The target is the Crinkler effector protein N-terminal domain-containing protein from Phytophthora.

Target sequence: MVKLFCAIFGVAGSAFEVNIDGAESVAALKKAIKDQSDGLITDPWTKLQLFLAKKGDRWLPDDDTLDAVLQSGDDTSYVKMRASWKLNKPSLFGPNVSLGEDVIHVLVVQK

Starting binder sequence: SAKVYGFVLSPNTFLIVIDDDGVKRSAIVSVPEELIKKLLVAKRFVLDGRNYTLWVRYRKERPVRFILMDEKGNLYTAKPGPPEDARKVLQ

Structure prediction before any mutation:
């Protein structure tokens, strides 16, 4: 099980916890995000686009600067997570990847 | 076009103001006190016969953001303000 913090592009203050098995795919994560968003995700889960909220070795801080990142909507700085990838992939959330504290791991685009 | 304002009356009780092109409507919305430890708390409420959902974002048991959804799925956000600022908005 991994605990991931997700935020929605365009929605300042949106941050929510998602729990999922690391052996699952990014496609399964899309469904988990919708199911665990407490109603914030209104699009079908298959239409969600997910981005890894990491630049270099640093996760996106969950602080006052987060709102500007979310309002910018600029996903070109972040790696797009492809639906078939496993969450335990070393470049995503593998067992050797530190998840840190007070950070966002996944940025969600719903259209 | 609508704007939303939120004012903190207590850690779990808020005044939410919806300003629709100068026509202001407000509701007092409370979440259960035991939930202020969570990251994000949702509360549905009714104002003037319309259904809304409020999400209160908490950081260290303090409200730091309001997110409101109307019946059409439109989302609005607001930073929380102290209750003394509510007079400026409700005028």
């Amino acid at each position: 099980m991994v605990k991931l913090f997700c935020a929605i592009f365009g929605v300042a203050g949106s941050a929510f916890e998602v729990n999922i098995d690391g052996a699952e795919s990014v496609a399964a994560l899309k469904k988990a995000i919708k199911d665990q968003s407490d109603g914030l995700i209104t699009d079908p889960w298959t239409k969600l686009q997910l981005f890894l909220a990491k630049k270099g070795d640093r996760w996106l801080p969950d602080d006052d600067t987060l709102d500007a990142v979310l309002q910018s909507g600029d996903d070109t700085s972040y790696v797009k997570m492809r639906a078939s990838w496993k969450l335990n992939k070393p470049s995503l959330f593998g067992p050797n990847v530190s998840l840190g504290e007070d950070v966002i791991h996944v940025l969600v685009v719903q259209k | 076009s609508a704007k939303v304002y939120g004012f903190v009356l207590s850690p779990n009780t808020f005044l939410i103001v919806i300003d629709d092109d100068g026509v202001k409507r407000s509701a007092i919305v409370s979440v259960p006190e035991e939930l202020i430890k969570k990251l994000l708390v949702a509360k549905r409420f009714v104002l003037d016969g319309r259904n809304y959902t409020l999400w209160v974002r908490y950081r260290k048991e303090r409200p730091v953001r309001f997110i409101l959804m109307d019946e059409k799925g439109n989302l609005y956000t607001a930073k929380p303000g102290p209750p003394e600022d509510a007079r400026k908005v409700l005028q």

Every structure and binding outcome here comes from computation rather than experiment.

The first design puts lysine in place of the binder's Met69, and predicted binding is weaker. Methionine rests against the target's Thr42, whereas lysine only grazes Thr42 and Gly39. A charged tip probably suits this spot less well than a nonpolar one, and a new hydrogen bond from binder Arg59 to the backbone of target Asp62 does not compensate. Met69 stays.

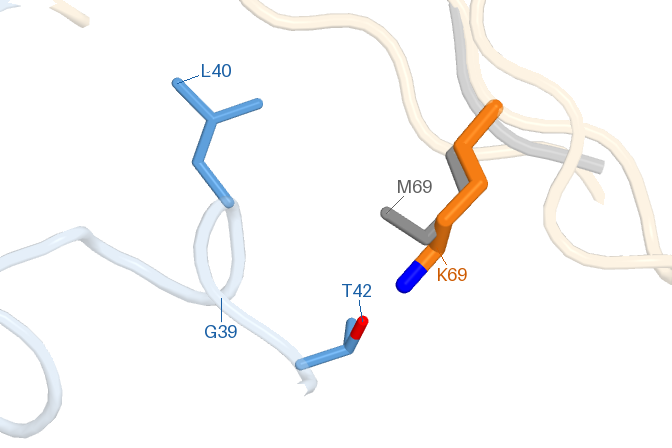
Lysine in place of Met69 near target Gly39, Leu40 and Thr42, with the old side chain gray, the new one orange and the target's residues blue. The close-ups each come from a single predicted structure, whose polar contacts are dashed; the text follows the consensus of the predictions, so the two can differ.

With proline in place of Leu39, in a binder loop, the design ranks worse. Leucine covers the target's Phe5, Ala15 and Phe16, while proline leaves that hydrophobic patch and merely brushes Glu17. Its short ring probably cannot reach as far. Binder Arg59 also loses its salt bridge to target Asp62, and the swap is dropped.

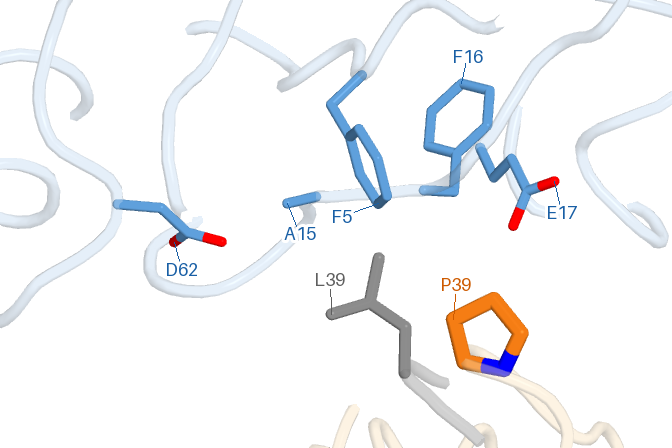
Proline in place of Leu39, with target Phe5, Ala15, Phe16, Glu17 and Asp62.

Methionine in place of Arg59, together with asparagine in place of Leu75, underperforms in silico. Arg59 forms salt bridges with the target's Asp62 and Asp64 and lies against Asp63, but neutral methionine hardly reaches Asp62. Polar asparagine also loosens the hydrophobic contact that Leu75 makes with target Val11. Either loss could be responsible, and neither swap is kept.

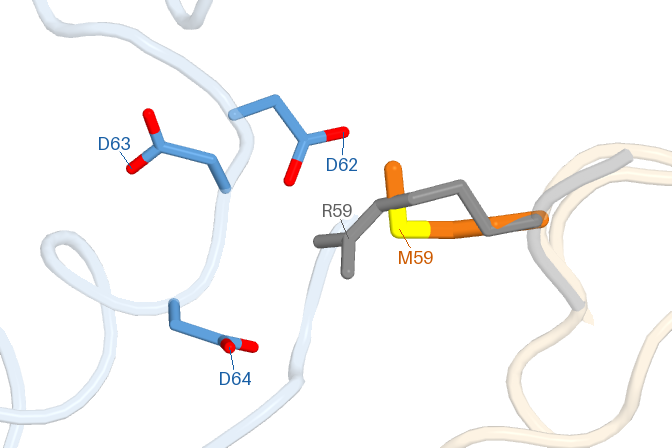
Methionine in place of Arg59, with target Asp62, Asp63 and Asp64.

Methionine in place of the binder's Leu40 is predicted to strengthen binding. From its strand, leucine only skims the target's Ala15, Phe16 and Leu40. The longer, more flexible methionine settles against target Ser14 and Ala15, and binder Arg57 now meets Ala15 too. A closer fit here seems to outweigh the loss of packing between binder Trp55 and target Asp38. This design becomes the parent sequence.

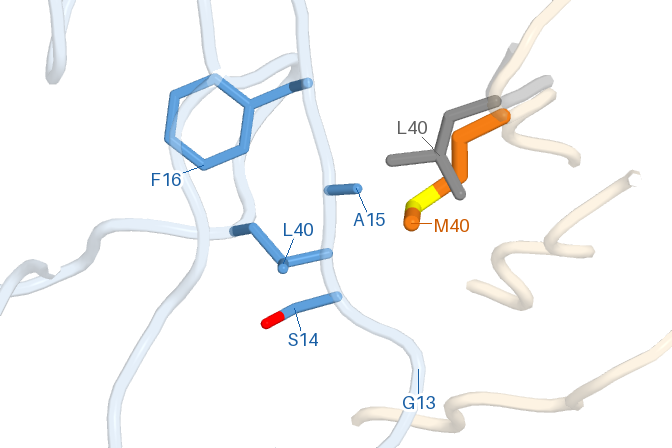
Methionine in place of binder Leu40, with target Gly13, Ser14, Ala15, Phe16 and Leu40.

Serine in place of Pro82 leaves predicted binding essentially unchanged. Neither residue makes a lasting contact with the target from this binder loop. A contact appears between binder Ala42 and target Asp38 without evident benefit, and the parent sequence keeps its proline.

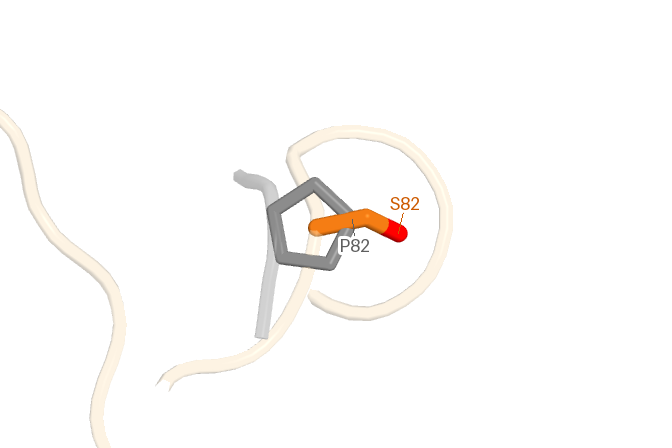
Serine in place of Pro82, with no target residue near enough to draw.

The next design has arginine in place of Met40 and phenylalanine in place of Arg59, and it ranks far worse. No reliable bound structure emerges, so only the parent's contacts can suggest why. One swap brings a charge to the spot where methionine meets target Ser14 and Ala15, and the other removes the charge that pairs with target Asp62 and Asp64. Both are discarded.

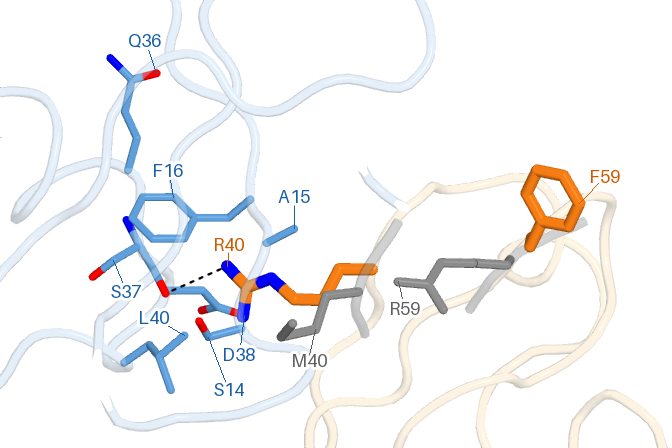
Arginine in place of Met40 and phenylalanine in place of Arg59, with target residues including Ser14, Ala15, Phe16 and Leu40.

For glutamine in place of Arg57, the predicted effect is strongly negative, and the binder can no longer be placed with confidence. In the parent sequence, this strand arginine hydrogen-bonds to the backbone of target Gly13, lies along Gly13 and Ala15, and forms a salt bridge with Asp62. Glutamine can donate hydrogen bonds, but it is shorter and uncharged, so it probably cannot tie these two parts of the target together. Arg57 stays.

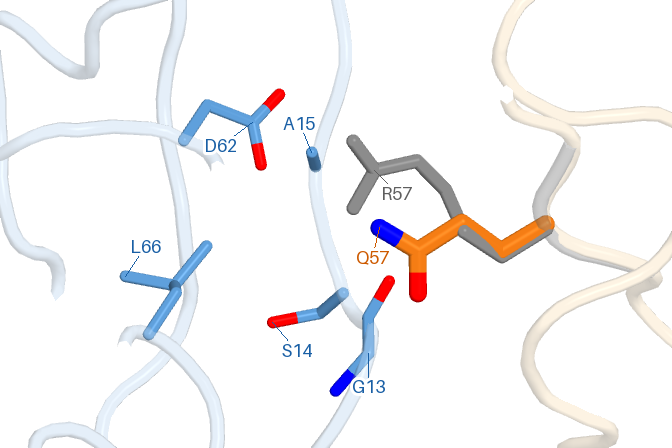
Glutamine in place of Arg57, overlaid on the parent's pose, with target Gly13, Ser14, Ala15, Asp62 and Leu66.

Glutamate in place of Arg59 is predicted to weaken binding sharply, again leaving no dependable model of the complex. Besides its salt bridges to target Asp62 and Asp64, the parent's arginine hydrogen-bonds to the backbone of Asp63. A carboxylate facing this run of aspartates would be expected to turn attraction into repulsion. The swap is rejected.

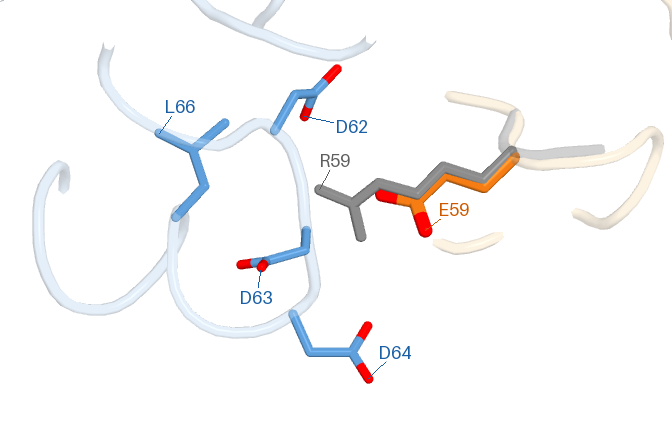
Glutamate in place of Arg59, overlaid on the parent's pose, with target Asp62, Asp63, Asp64 and Leu66.

A design with isoleucine in place of Leu39 and tyrosine in place of Trp55 outperforms the parent sequence in silico. Isoleucine covers the same target residues as leucine: Phe5, Ala15 and Phe16. On its strand, tyrosine keeps tryptophan's hydrogen bond to the backbone of target Asp38, adds one to the backbone of Leu40, and nestles against both residues. Binder Ala42 also gains contact with target Asp38, and binder Met69 with target Leu40. The added hydrogen bond is a plausible cause, though neither swap is tested alone. Both enter the parent sequence.

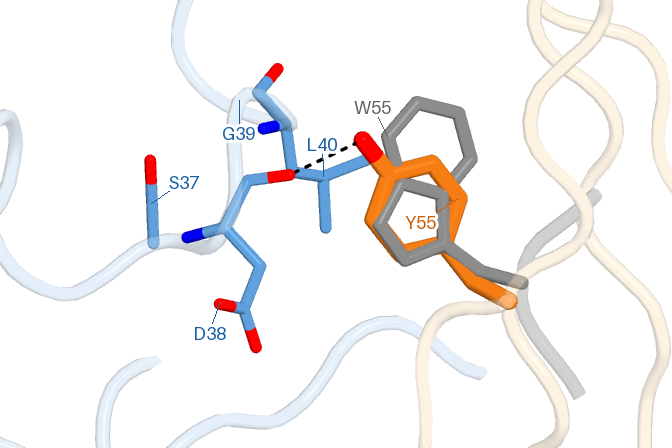
Tyrosine in place of Trp55, with target Ser37, Asp38, Gly39 and Leu40.

Predicted binding is much weaker with tryptophan in place of Met40 and leucine in place of Arg57, and the binder's position becomes uncertain. Met40 by now sits against the target's Phe16 and Leu40, where a bulky indole may not fit. Leucine can supply neither arginine's hydrogen bond to target Gly13 nor its salt bridge to Asp62. Since losing Arg57 alone is already very costly, this design says little about tryptophan. Neither swap is retained.

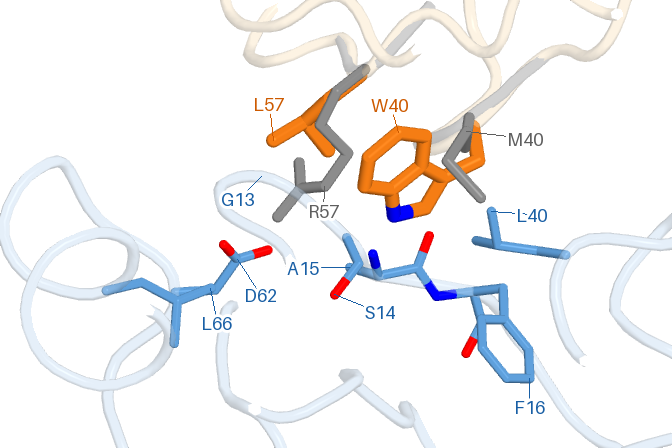
Tryptophan in place of Met40 and leucine in place of Arg57, overlaid on the parent's pose, with target residues including Gly13, Phe16, Leu40 and Asp62.

Lysine in place of Arg25, paired with arginine in place of Ile39, ranks worse. Binder position 25 has no stable contact with the target in either form. At position 39, arginine still meets target Phe5 but gives up Ala15 and Phe16. As with proline, poorer coverage of the hydrophobic patch is the likely explanation, and the parent sequence stands.

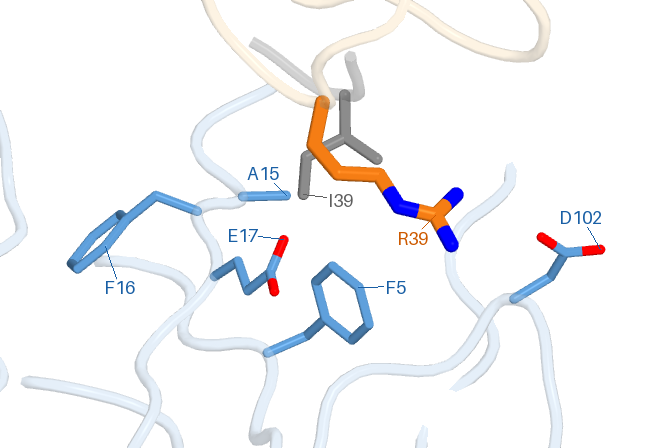
Arginine in place of Ile39, with target Phe5, Ala15, Phe16, Glu17 and Asp102.

Restoring leucine in place of Met40 has a roughly neutral predicted effect. Leucine keeps the contact with target Phe16 but not the one with target Leu40. Methionine's earlier advantage therefore seems to depend on its surroundings: alongside binder Ile39 and Tyr55, either side chain serves. Met40 remains in the parent sequence.

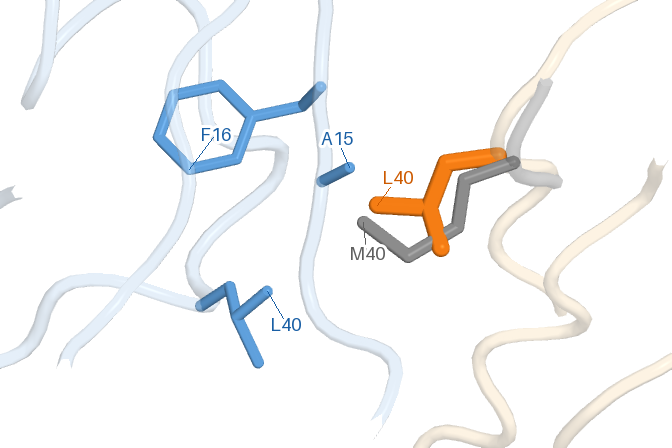
Leucine in place of Met40, with target Ala15, Phe16 and Leu40.

Phenylalanine in place of Tyr55 and tryptophan in place of Ile67 together underperform by a wide margin in silico. Phenylalanine lies against the target's Asp38, Gly39 and Leu40, but it lacks the hydroxyl and loses both backbone hydrogen bonds. Tryptophan keeps isoleucine's contacts with target Val11 and Ser14 and extends to Gly13. Meanwhile, binder Arg65 loses touch with Gly13, and binder Arg59 loses its hydrogen bond to the backbone of Asp62. The missing hydroxyl, crowding by the indole, or both could be at fault, and both swaps are dropped.

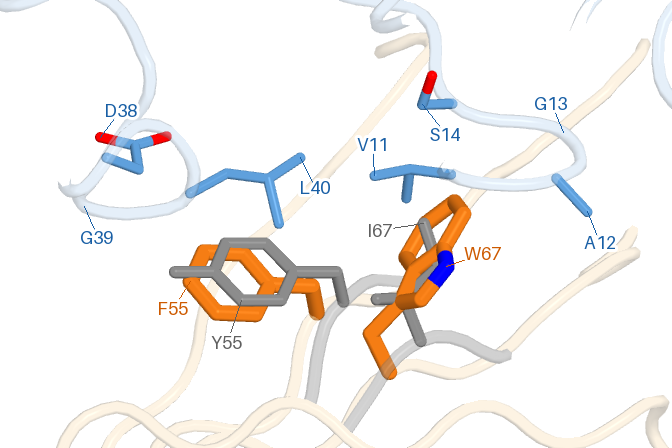
Phenylalanine in place of Tyr55 and tryptophan in place of Ile67, with target Val11 to Ser14 and Asp38 to Leu40.

With isoleucine in place of Tyr55 and lysine in place of Arg59, predicted binding is far weaker, and the model yields no trustworthy pose. Isoleucine has no side-chain donor for the backbone of target Asp38 and Leu40. Lysine keeps the positive charge, but may not match the broad guanidinium group with which arginine bridges target Asp62 and Asp64 and hydrogen-bonds to the backbone of Asp62 and Asp63. The two effects cannot be separated, and neither swap goes forward.

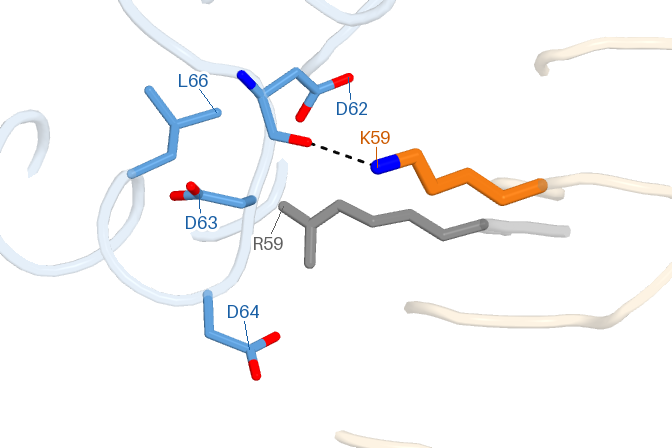
Lysine in place of Arg59, with target Asp62, Asp63, Asp64 and Leu66.

Another design carries leucine in place of Tyr55 and asparagine in place of Arg57, and the predicted effect is heavily negative. The bound arrangement is too uncertain to read new contacts from. Leucine cannot reproduce tyrosine's hydrogen bonds, and asparagine, short and neutral, is unlikely to span target Gly13 and Asp62. The parent sequence is unchanged.

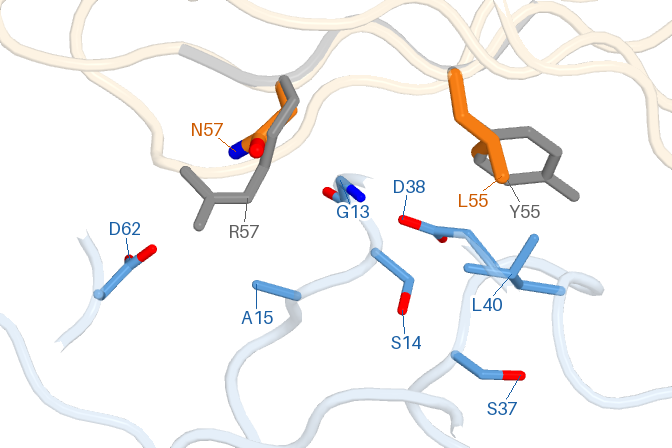
Leucine in place of Tyr55 and asparagine in place of Arg57, overlaid on the parent's pose, with target residues including Gly13, Asp38, Leu40 and Asp62.

Glutamate in place of Gly73, with phenylalanine in place of Tyr76, ranks better. Both sit on the same binder strand. Glycine makes no lasting contact, whereas glutamate reaches the target's Thr42, through packing rather than a salt bridge. Position 76 stays out of steady contact with either ring. The added surface against Thr42 may explain the gain, but an indirect effect of phenylalanine cannot be excluded. Both swaps join the parent sequence.

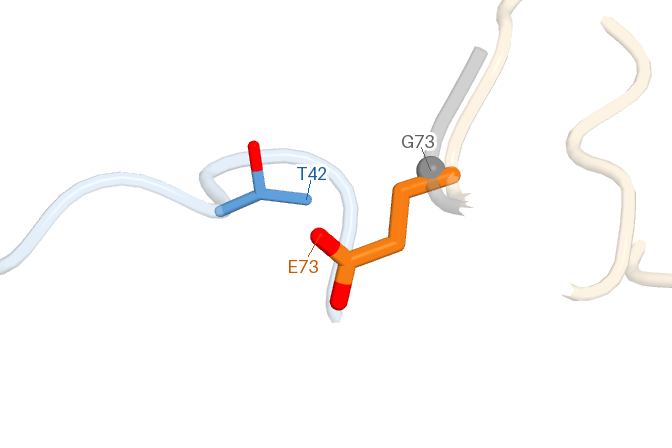
Glutamate in place of Gly73, with target Thr42.

Tryptophan in place of Tyr55, combined with arginine in place of Met69, is predicted to weaken binding. Tryptophan holds the hydrogen bond to the backbone of target Asp38 but loses the one to Leu40. Arginine makes its own hydrogen bonds to the backbone of target Gly39 and Leu40, yet gives up methionine's packing against Leu40 and Thr42. Binder Met40 also shifts from target Phe16 and Leu40 toward Ser14. New hydrogen bonds apparently do not repay these losses, in line with the earlier lysine at position 69. Neither swap is adopted.

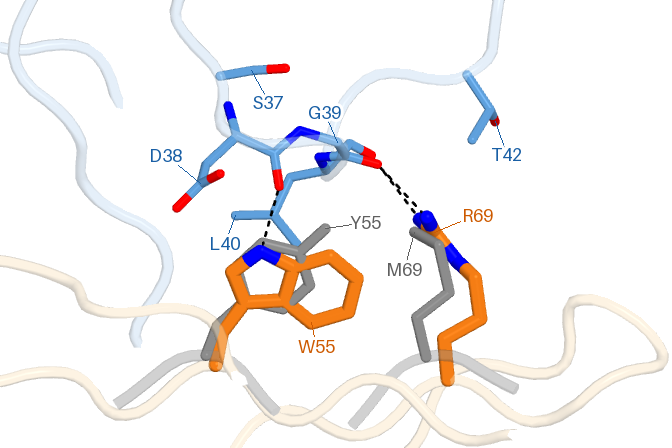
Tryptophan in place of Tyr55 and arginine in place of Met69, with target Ser37 to Leu40 and Thr42.

A design with methionine in place of Arg65 and aspartate in place of Glu73 ranks about level with the parent sequence. Methionine preserves the packing against target Ala12 and Gly13 without arginine's salt bridge to Asp67, and aspartate still meets Thr42. The salt bridge from binder Lys60 to target Asp102 also disappears. Unless the swaps offset each other, these two ion pairs seem to matter little. The parent sequence is retained.

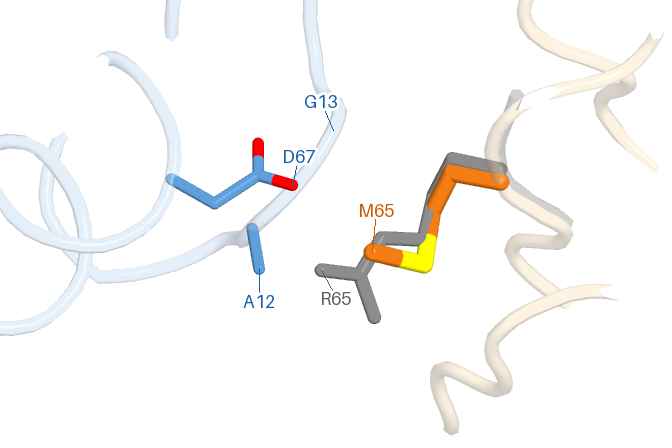
Methionine in place of Arg65, with target Ala12, Gly13 and Asp67.

The best design overall carries Ile39, Met40, Tyr55, Glu73 and Phe76. It ranks far better than the starting binder, and its interface is predicted with confidence.

Final binder sequence: SAKVYGFVLSPNTFLIVIDDDGVKRSAIVSVPEELIKKIMVAKRFVLDGRNYTLYVRYRKERPVRFILMDEKENLFTAKPGPPEDARKVLQ

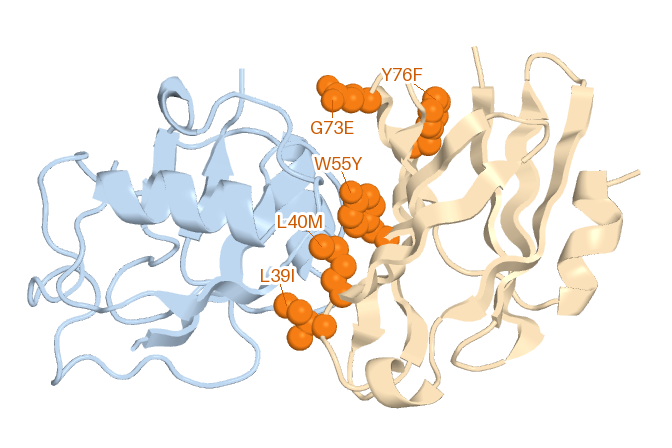
The whole final complex, with the target pale blue, the binder pale orange and the side chains that differ from the start as orange spheres.

Against this target, the predictions favor arginine at binder positions 57 and 59. Arg57 links the backbone of target Gly13 to Asp62, and Arg59 engages the acidic loop from Asp62 to Asp64. Every design that replaces either ranks worse, usually far worse, with glutamine at 57 and glutamate at 59 each sufficient alone. At position 55 they favor an aromatic hydrogen-bond donor, preferably tyrosine, facing the backbone of target Asp38 and Leu40, although every swap there comes paired with another.

Around these polar anchors, the predictions favor medium-sized hydrophobic side chains on the binder: isoleucine or leucine at 39 over target Phe5, Ala15 and Phe16, methionine or leucine at 40 beside Phe16, and methionine at 69 against Leu40 and Thr42. Binder Ile67 and Leu75 cover target Val11 and are worth keeping, on less direct evidence. Glutamate or aspartate at binder position 73 adds contact with target Thr42, while the charge at 65 appears dispensable. The swaps to avoid are proline at 39, positive charges at 39 or 69 and, more tentatively, arginine at 40 or tryptophan at 40 or 67.